The target is 2-iminobutanoate/2-iminopropanoate deaminase from Atribacterota.

Target sequence: MDSIQVVVAGPKNVPYSGALYAGDFIYVSGQVPLDESKQVVGEDIETQTTFVLEKIETLLAKAGANLNHIVKTTVFLTDMKNFSKMNEAYGKKFKDIYPCRSCIEVGQLPAPVLIEIEAIAYFPKK

Starting minibinder: SEEEEELREIFRRLMRLLRELLRELERAGNKELAKRVKYLMRELEEQEEELEEFENREDEEALRAFYQVIMKLARRILREFEEEQEEEEEEQ

Every structure here is a prediction, and every statement about binding is inferred from those structures, with nothing measured.

The first variant changes the binder's tyrosine 39 to leucine and lysine 72 to asparagine. Tyr39, on helix 2, lies against target Phe51, Lys55 and Thr58 and hydrogen-bonds to the threonine, while Lys72, on helix 3, forms a salt bridge with target Glu57. The variant underperforms the starting design by a wide margin in silico. It has no reliable placement on the target, which could reflect loss of the aromatic ring, the charge pair or both.

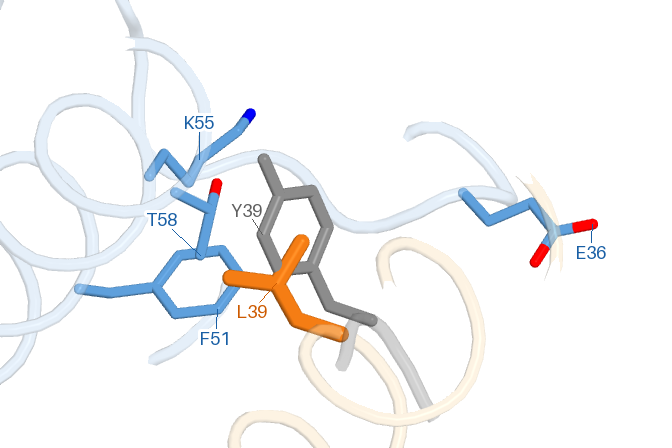
Tyrosine 39 to leucine near target Phe51, Lys55 and Thr58, with the old side chain gray, the new one orange and target residues blue. These views use one predicted model apiece and draw its polar contacts as dashes; a bond that most other predictions lack is treated as absent in the text.

Next, on helix 3, alanine 62 changes to glutamine and glutamate 80 to alanine. Ala62 grazes target Ala61 and Gly64, and Glu80 sits near the like-charged target Glu54. Predicted binding is about unchanged. Gln62 reaches target Ala63, Ala80 has no lasting contact, and the binder's Arg76 pairs with target Glu57 while its Lys35 leaves target Asp35. These differences may be minor or may cancel.

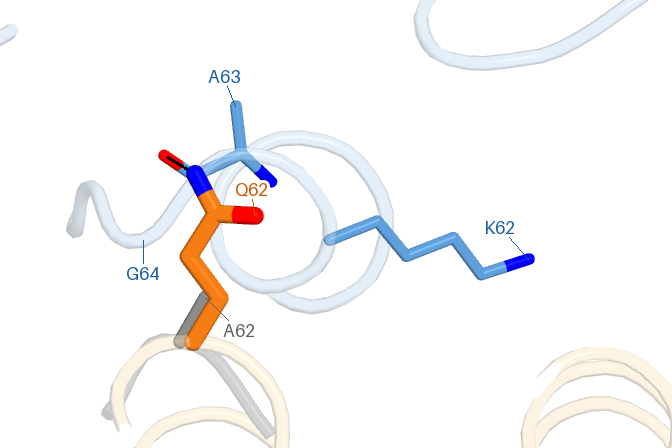
Alanine 62 to glutamine, beside target Lys62, Ala63 and Gly64.

Leucine 73, which rests on target Glu54 from helix 3, is changed to arginine. A weaker binder is expected. Arg73 gains a salt bridge to Glu54 and a hydrogen bond to target Thr58, but the binder shifts: Arg36 loses its own bridge to Glu54, and Lys35 leaves target Asp35 and Val41. The new arginine seems to compete for an acid that already has a partner.

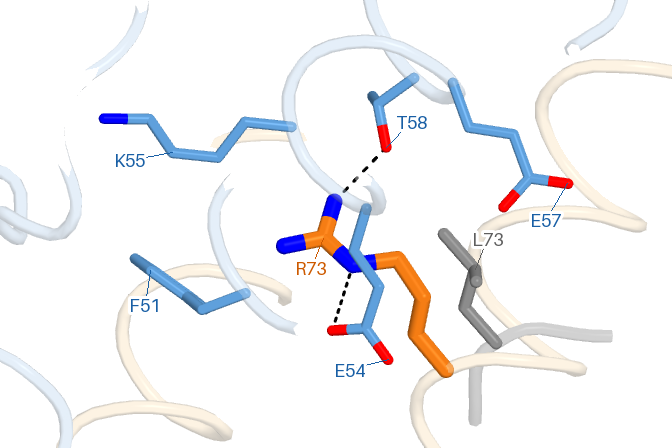
Leucine 73 to arginine, among target Glu54, Glu57 and Thr58.

Further along helix 3, arginine 76 lies close to another positive charge, target Lys93, and is changed to serine. This variant outperforms the starting design in silico and becomes the current lead. Ser76 makes no persistent target contact, and the binder's Lys35 no longer rests on target Asp35, so the likely benefit is relief of charge repulsion.

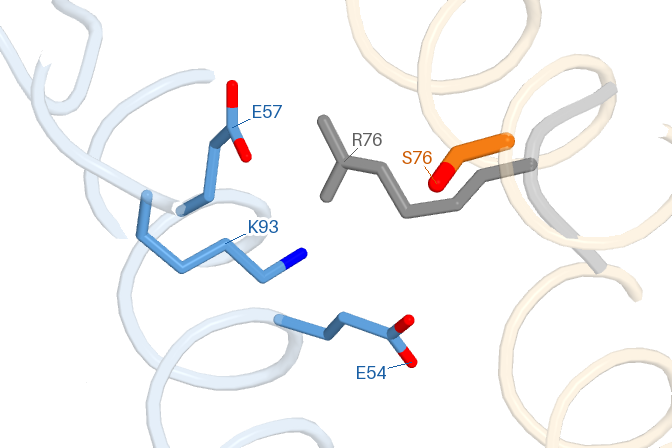
Arginine 76 to serine, with target Glu54, Glu57 and Lys93.

Three changes on helix 2 follow: leucine 40 to arginine, arginine 42 to methionine and glutamate 46 to lysine. Leu40 only brushes target Thr58, whereas Arg42 and Glu46 form salt bridges with target Glu36 and Lys62, respectively. The result is expected to bind much more weakly than the current lead. No dependable binding geometry emerges. Removing two charge pairs and placing a lysine opposite a lysine could explain this, though the changes cannot be separated.

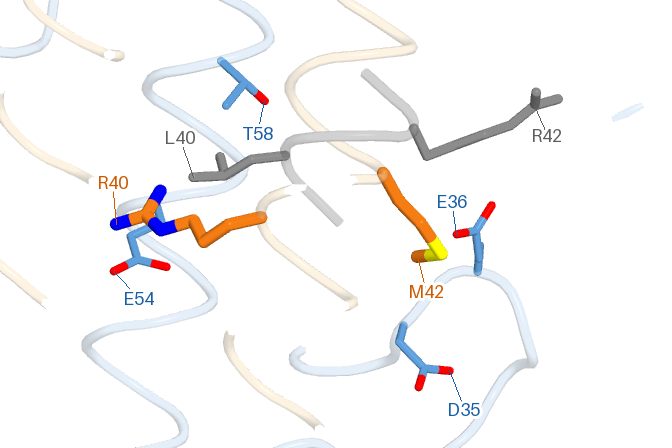
Leucine 40 to arginine and arginine 42 to methionine, overlaid on the lead's pose near target Glu36 and Thr58.

Lysine 35, on helix 2, lies against Val41 in a target loop and is changed to leucine. In silico, the variant is level with the current lead. Leu35 keeps the Val41 contact, suggesting that the lysine's hydrocarbon portion serves here and its charge is dispensable.

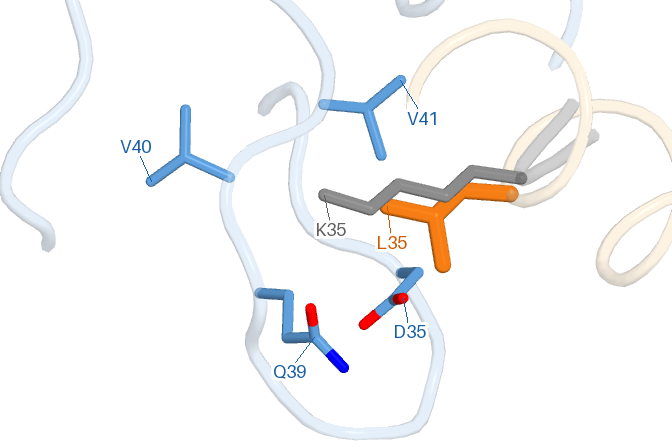
Lysine 35 to leucine, beside target Asp35, Val40 and Val41.

Another variant combines tyrosine 39 to glutamine with glutamate 80 to tyrosine. Tyr39 covers target Phe51, Lys55 and Thr58, and Glu80 remains near target Glu54. The pair underperforms severely in silico, and the complex cannot be modelled with confidence. Both replacements of Tyr39 so far remove its ring, which points to a need for a flat aromatic surface, although the added bulk at position 80 may also contribute.

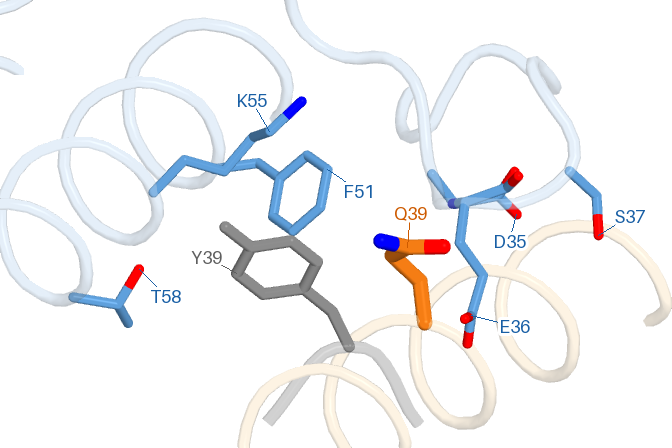
Tyrosine 39 to glutamine, overlaid on the lead's pose near target Phe51, Lys55 and Thr58.

Lysine 35 to leucine now appears with tyrosine 39 to phenylalanine and leucine 73 to isoleucine. The old residues touch, in turn, target Val41, the patch around target Phe51, and target Glu54. This combination is expected to be a stronger binder, and all three changes enter the current lead. Leu35 stays on Val41, Phe39 keeps the tyrosine's packing partners without its hydrogen bond, and Ile73 spans target Glu54 and Glu57. The binder's Glu46 loses its salt bridge to target Lys62. Better nonpolar packing is a plausible cause, and since Leu35 alone was neutral, the gain probably involves Phe39, Ile73 or the combination.

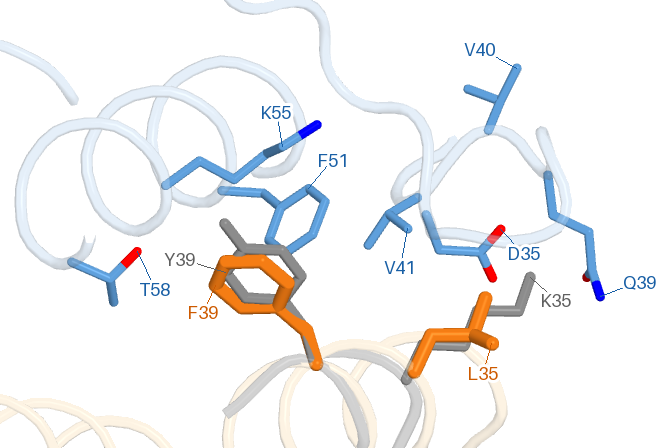
Tyrosine 39 to phenylalanine and lysine 35 to leucine, against target Val41, Phe51, Lys55 and Thr58.

On helix 3, phenylalanine 66 changes to tyrosine, valine 69 to glutamate and isoleucine 77 to threonine. Phe66 lies over target Ala61 and Lys62, Val69 over target Glu57 and Ala61, and Ile77 just reaches target Glu54. Far weaker binding is expected, with no convincing docked arrangement. All three changes add polarity to a nonpolar face, and Glu69 would probably put one acid against another, Glu57.

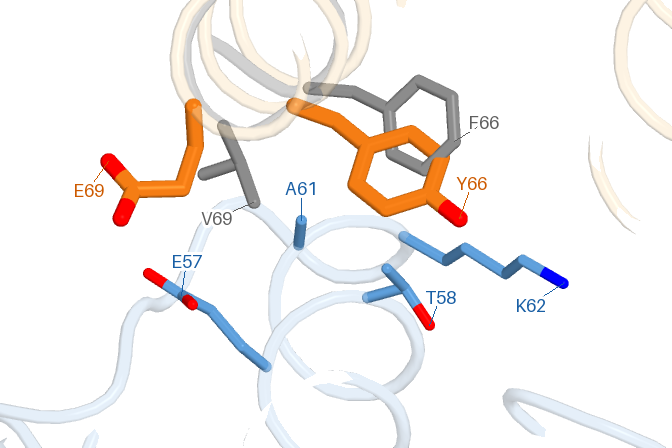
Phenylalanine 66 to tyrosine and valine 69 to glutamate, overlaid on the lead's pose near target Glu57, Ala61 and Lys62.

Glutamine 85, on helix 3 with no regular target contact, is changed to glutamate. The variant matches the current lead in silico. Glu85 also stays clear of the target, so its charge probably has little to act on.

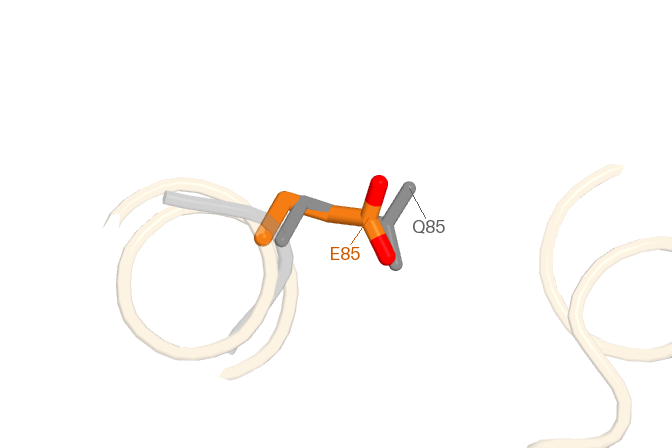
Glutamine 85 to glutamate, with no target residue near enough to draw.

The next changes are glutamate 43 to aspartate and glutamate 46 to alanine on helix 2, with isoleucine 77 to valine on helix 3. Glu43 forms a salt bridge with target Lys62, which Glu46 only skims, and Ile77 grazes target Glu54. Together they underperform the current lead greatly in silico. Asp43 keeps the bridge and hydrogen-bonds to target Thr58, Ala46 loses contact, and Val77 still grazes Glu54. The binder's Glu32 gains a hydrogen bond to target Thr47, but its Arg36 comes off target Val41 and its Phe39 off Thr58. The shorter acid may draw helix 2 out of its best fit, though the contacts do not fully explain so large a drop.

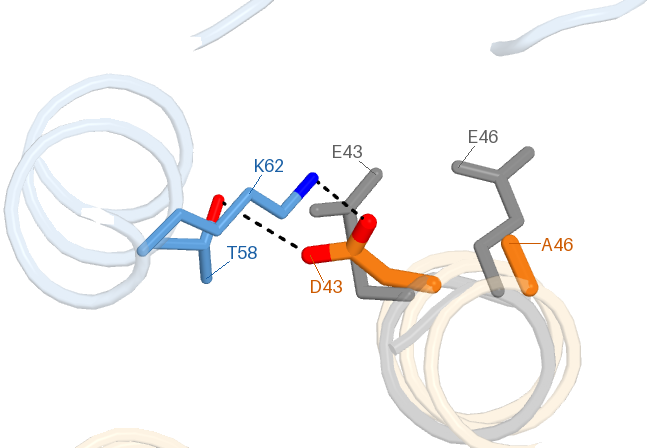
Glutamate 43 to aspartate and glutamate 46 to alanine, facing target Thr58 and Lys62.

Valine 69, seated on target Glu57 and Ala61, is changed alone to threonine. Expected binding stays much the same. Thr69 retains both contacts, probably because it shares valine's size and branched shape.

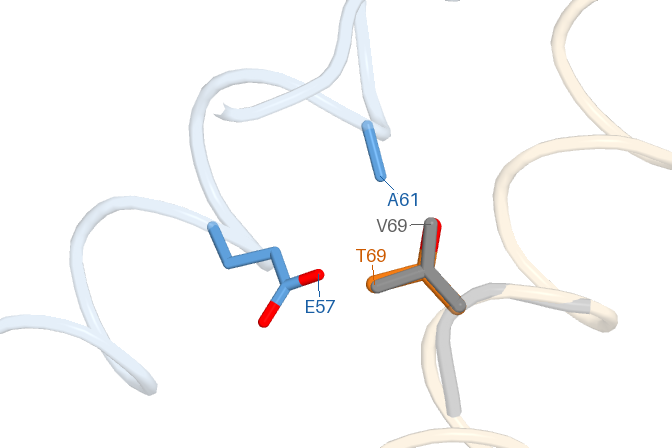
Valine 69 to threonine, against target Glu57 and Ala61.

Back on helix 2, glutamate 32 changes to arginine, phenylalanine 39 to tryptophan and leucine 40 to asparagine. Glu32 touches target Gly42 and hydrogen-bonds to the backbone of target Glu43, despite their like charges. Phe39 covers target Phe51, Lys55 and Thr58, and Leu40 brushes that threonine. This variant is expected to be a much weaker binder, and its position on the target is unresolved. Tryptophan may be too large, arginine cannot accept the backbone hydrogen bond as an acid does, and asparagine may destabilize the helix.

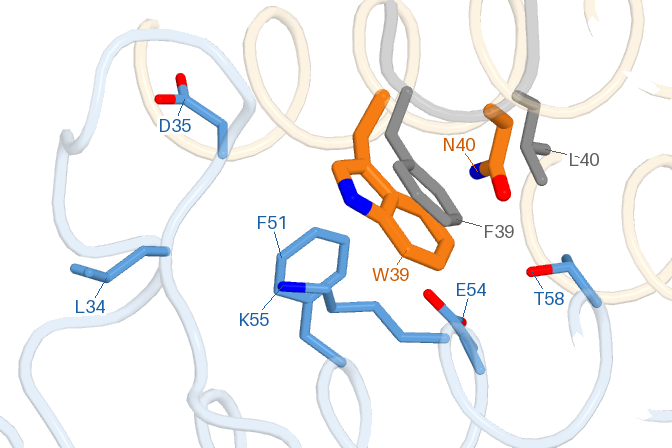
Phenylalanine 39 to tryptophan and leucine 40 to asparagine, overlaid on the lead's pose near target Phe51, Lys55 and Thr58.

On the same helix, a variant changes arginine 36 to lysine, arginine 42 to tyrosine and glutamate 43 to leucine. These residues form salt bridges with target Glu54, Glu36 and Lys62, respectively, and Arg36 also lies on target Val41 and Phe51. In silico, it underperforms heavily. Lys36 and Tyr42 keep their predecessors' packing and Leu43 meets target Thr58, but all three bridges disappear. The binder's Gln47 gains a hydrogen bond to Lys62, while its Glu32, Phe39 and Ile73 each lose a contact. Packing apparently cannot replace this set of charge pairs.

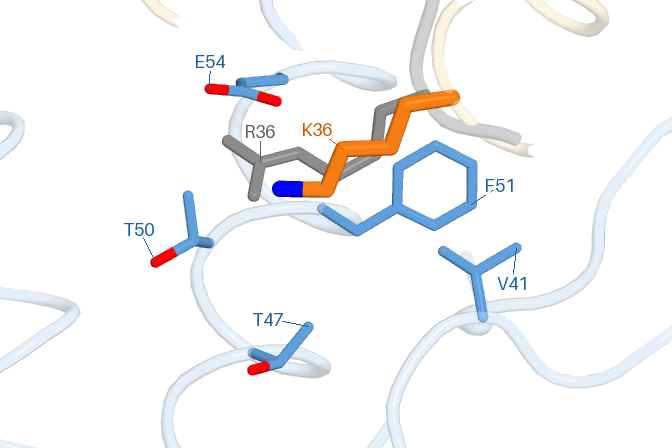
Arginine 36 to lysine, with target Val41, Phe51 and Glu54.

Glutamate 48 to lysine, on helix 2, is paired with alanine 62 to isoleucine, on helix 3. Glu48 has no sustained target contact, and Ala62 just reaches target Ala61. The variant outperforms the current lead in silico and replaces it, carrying both changes forward. Lys48 remains off the interface, while Ile62 settles against target Ala63 and Gly64. Nonpolar coverage at the end of this target helix is the likelier explanation, particularly as glutamine there accompanied no gain, but a contribution from Lys48 cannot be excluded.

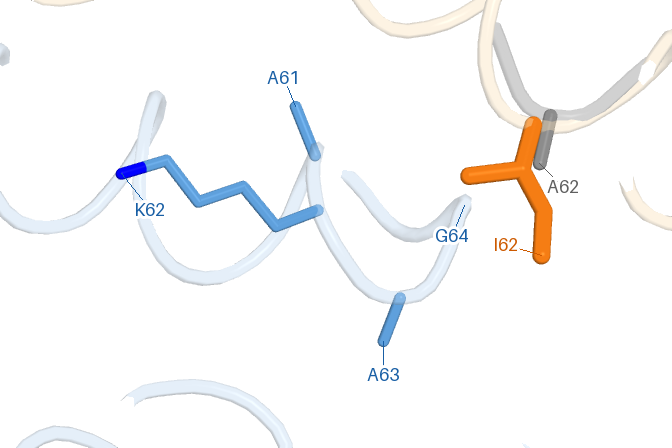
Alanine 62 to isoleucine, beside target Ala61, Ala63 and Gly64.

Arginine 36 then changes to asparagine and valine 69 to serine. Arg36 lies across target Val41 and Phe51 and pairs with target Glu54, while Val69 rests on target Glu57 and Ala61. A far weaker binder is expected, and no trustworthy complex is predicted. Asparagine lacks arginine's reach and charge, and serine lacks the branch that valine and threonine share, so either could be responsible.

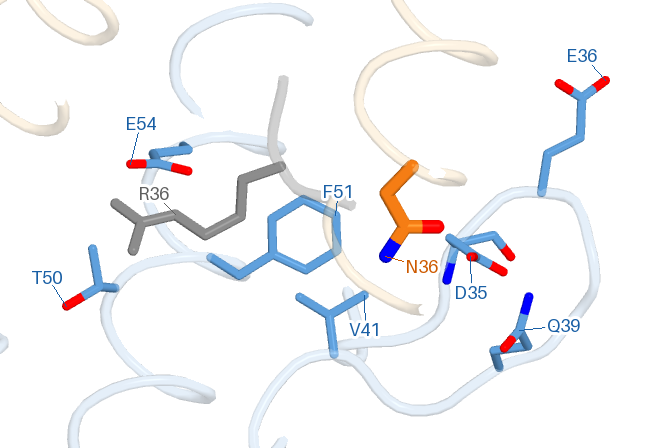
Arginine 36 to asparagine, overlaid on the lead's pose near target Val41, Phe51 and Glu54.

Phenylalanine 81, on helix 3 without a consistent target contact, is changed to leucine. The variant neither outperforms nor underperforms appreciably in silico. Leu81 is likewise off the interface, where a conservative nonpolar exchange seems to matter little.

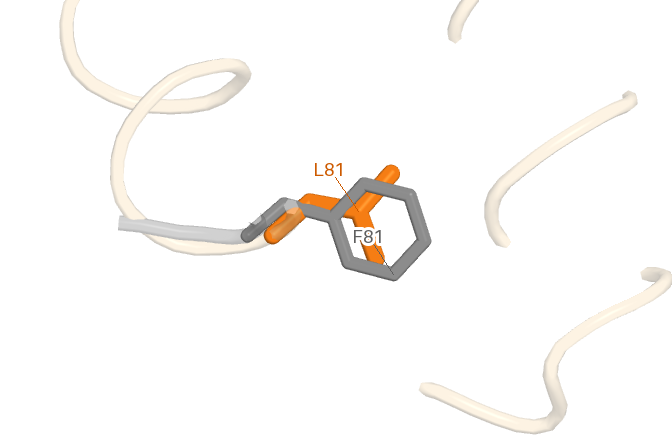
Phenylalanine 81 to leucine, with no target residue within drawing distance.

Valine 69 to threonine is tried again in the current lead, where the valine still touches target Glu57 and Ala61. Binding is expected to be comparable, and valine is retained. Thr69 keeps both contacts, although the binder's Glu43 no longer rests on target Thr58. Shape again appears to preserve the fit.

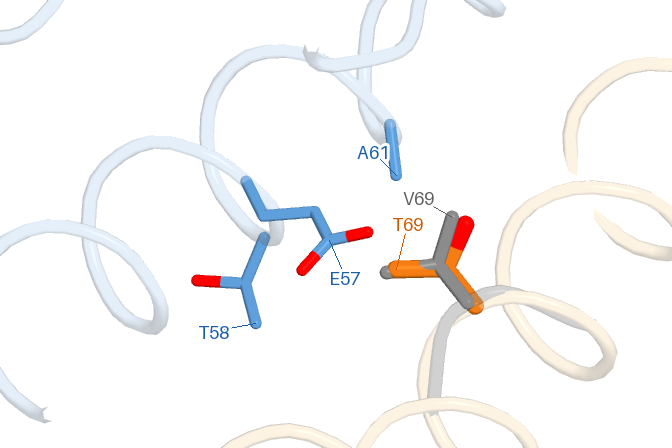
Valine 69 to threonine, with target Glu57, Thr58 and Ala61.

The best design overall carries six changes: lysine 35 to leucine, tyrosine 39 to phenylalanine, glutamate 48 to lysine, alanine 62 to isoleucine, leucine 73 to isoleucine and arginine 76 to serine. It far outperforms the starting design in silico, and its interface is predicted with confidence.

Final sequence: SEEEEELREIFRRLMRLLRELLRELERAGNKELALRVKFLMRELEEQKEELEEFENREDEEILRAFYQVIMKIARSILREFEEEQEEEEEEQ

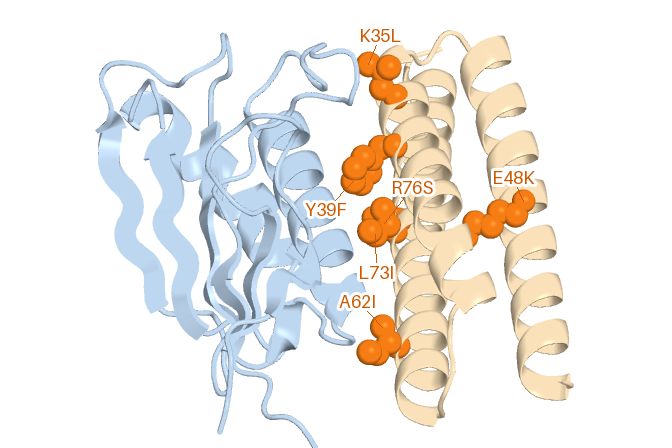
The whole final complex, with the target pale blue, the binder pale orange and side chains that differ from the start as orange spheres.

For this target, the predictions favor nonpolar packing along the helix running through its Phe51, Thr58 and Ala61, flanked by charge pairs. On binder helix 2, they favor a single aromatic ring at 39, whose hydroxyl is dispensable, and leucine or lysine at 35 against target Val41. On helix 3, they favor phenylalanine at 66, a small branched residue at 69, and isoleucine at 62 and 73. They also favor keeping Arg36, Arg42, Glu43 and Lys72 opposite target Glu54, Glu36, Lys62 and Glu57, respectively, and Glu32 against the target's loop backbone. Most of these preferences come from grouped changes and remain tentative for any one position.

The clearest features to avoid are arginine at 76, near target Lys93, and arginine at 73, which appears to displace an existing salt bridge. The predictions also disfavor variants that remove or enlarge the ring at 39, strip several charge pairs, or make the packing face of helix 3 broadly polar.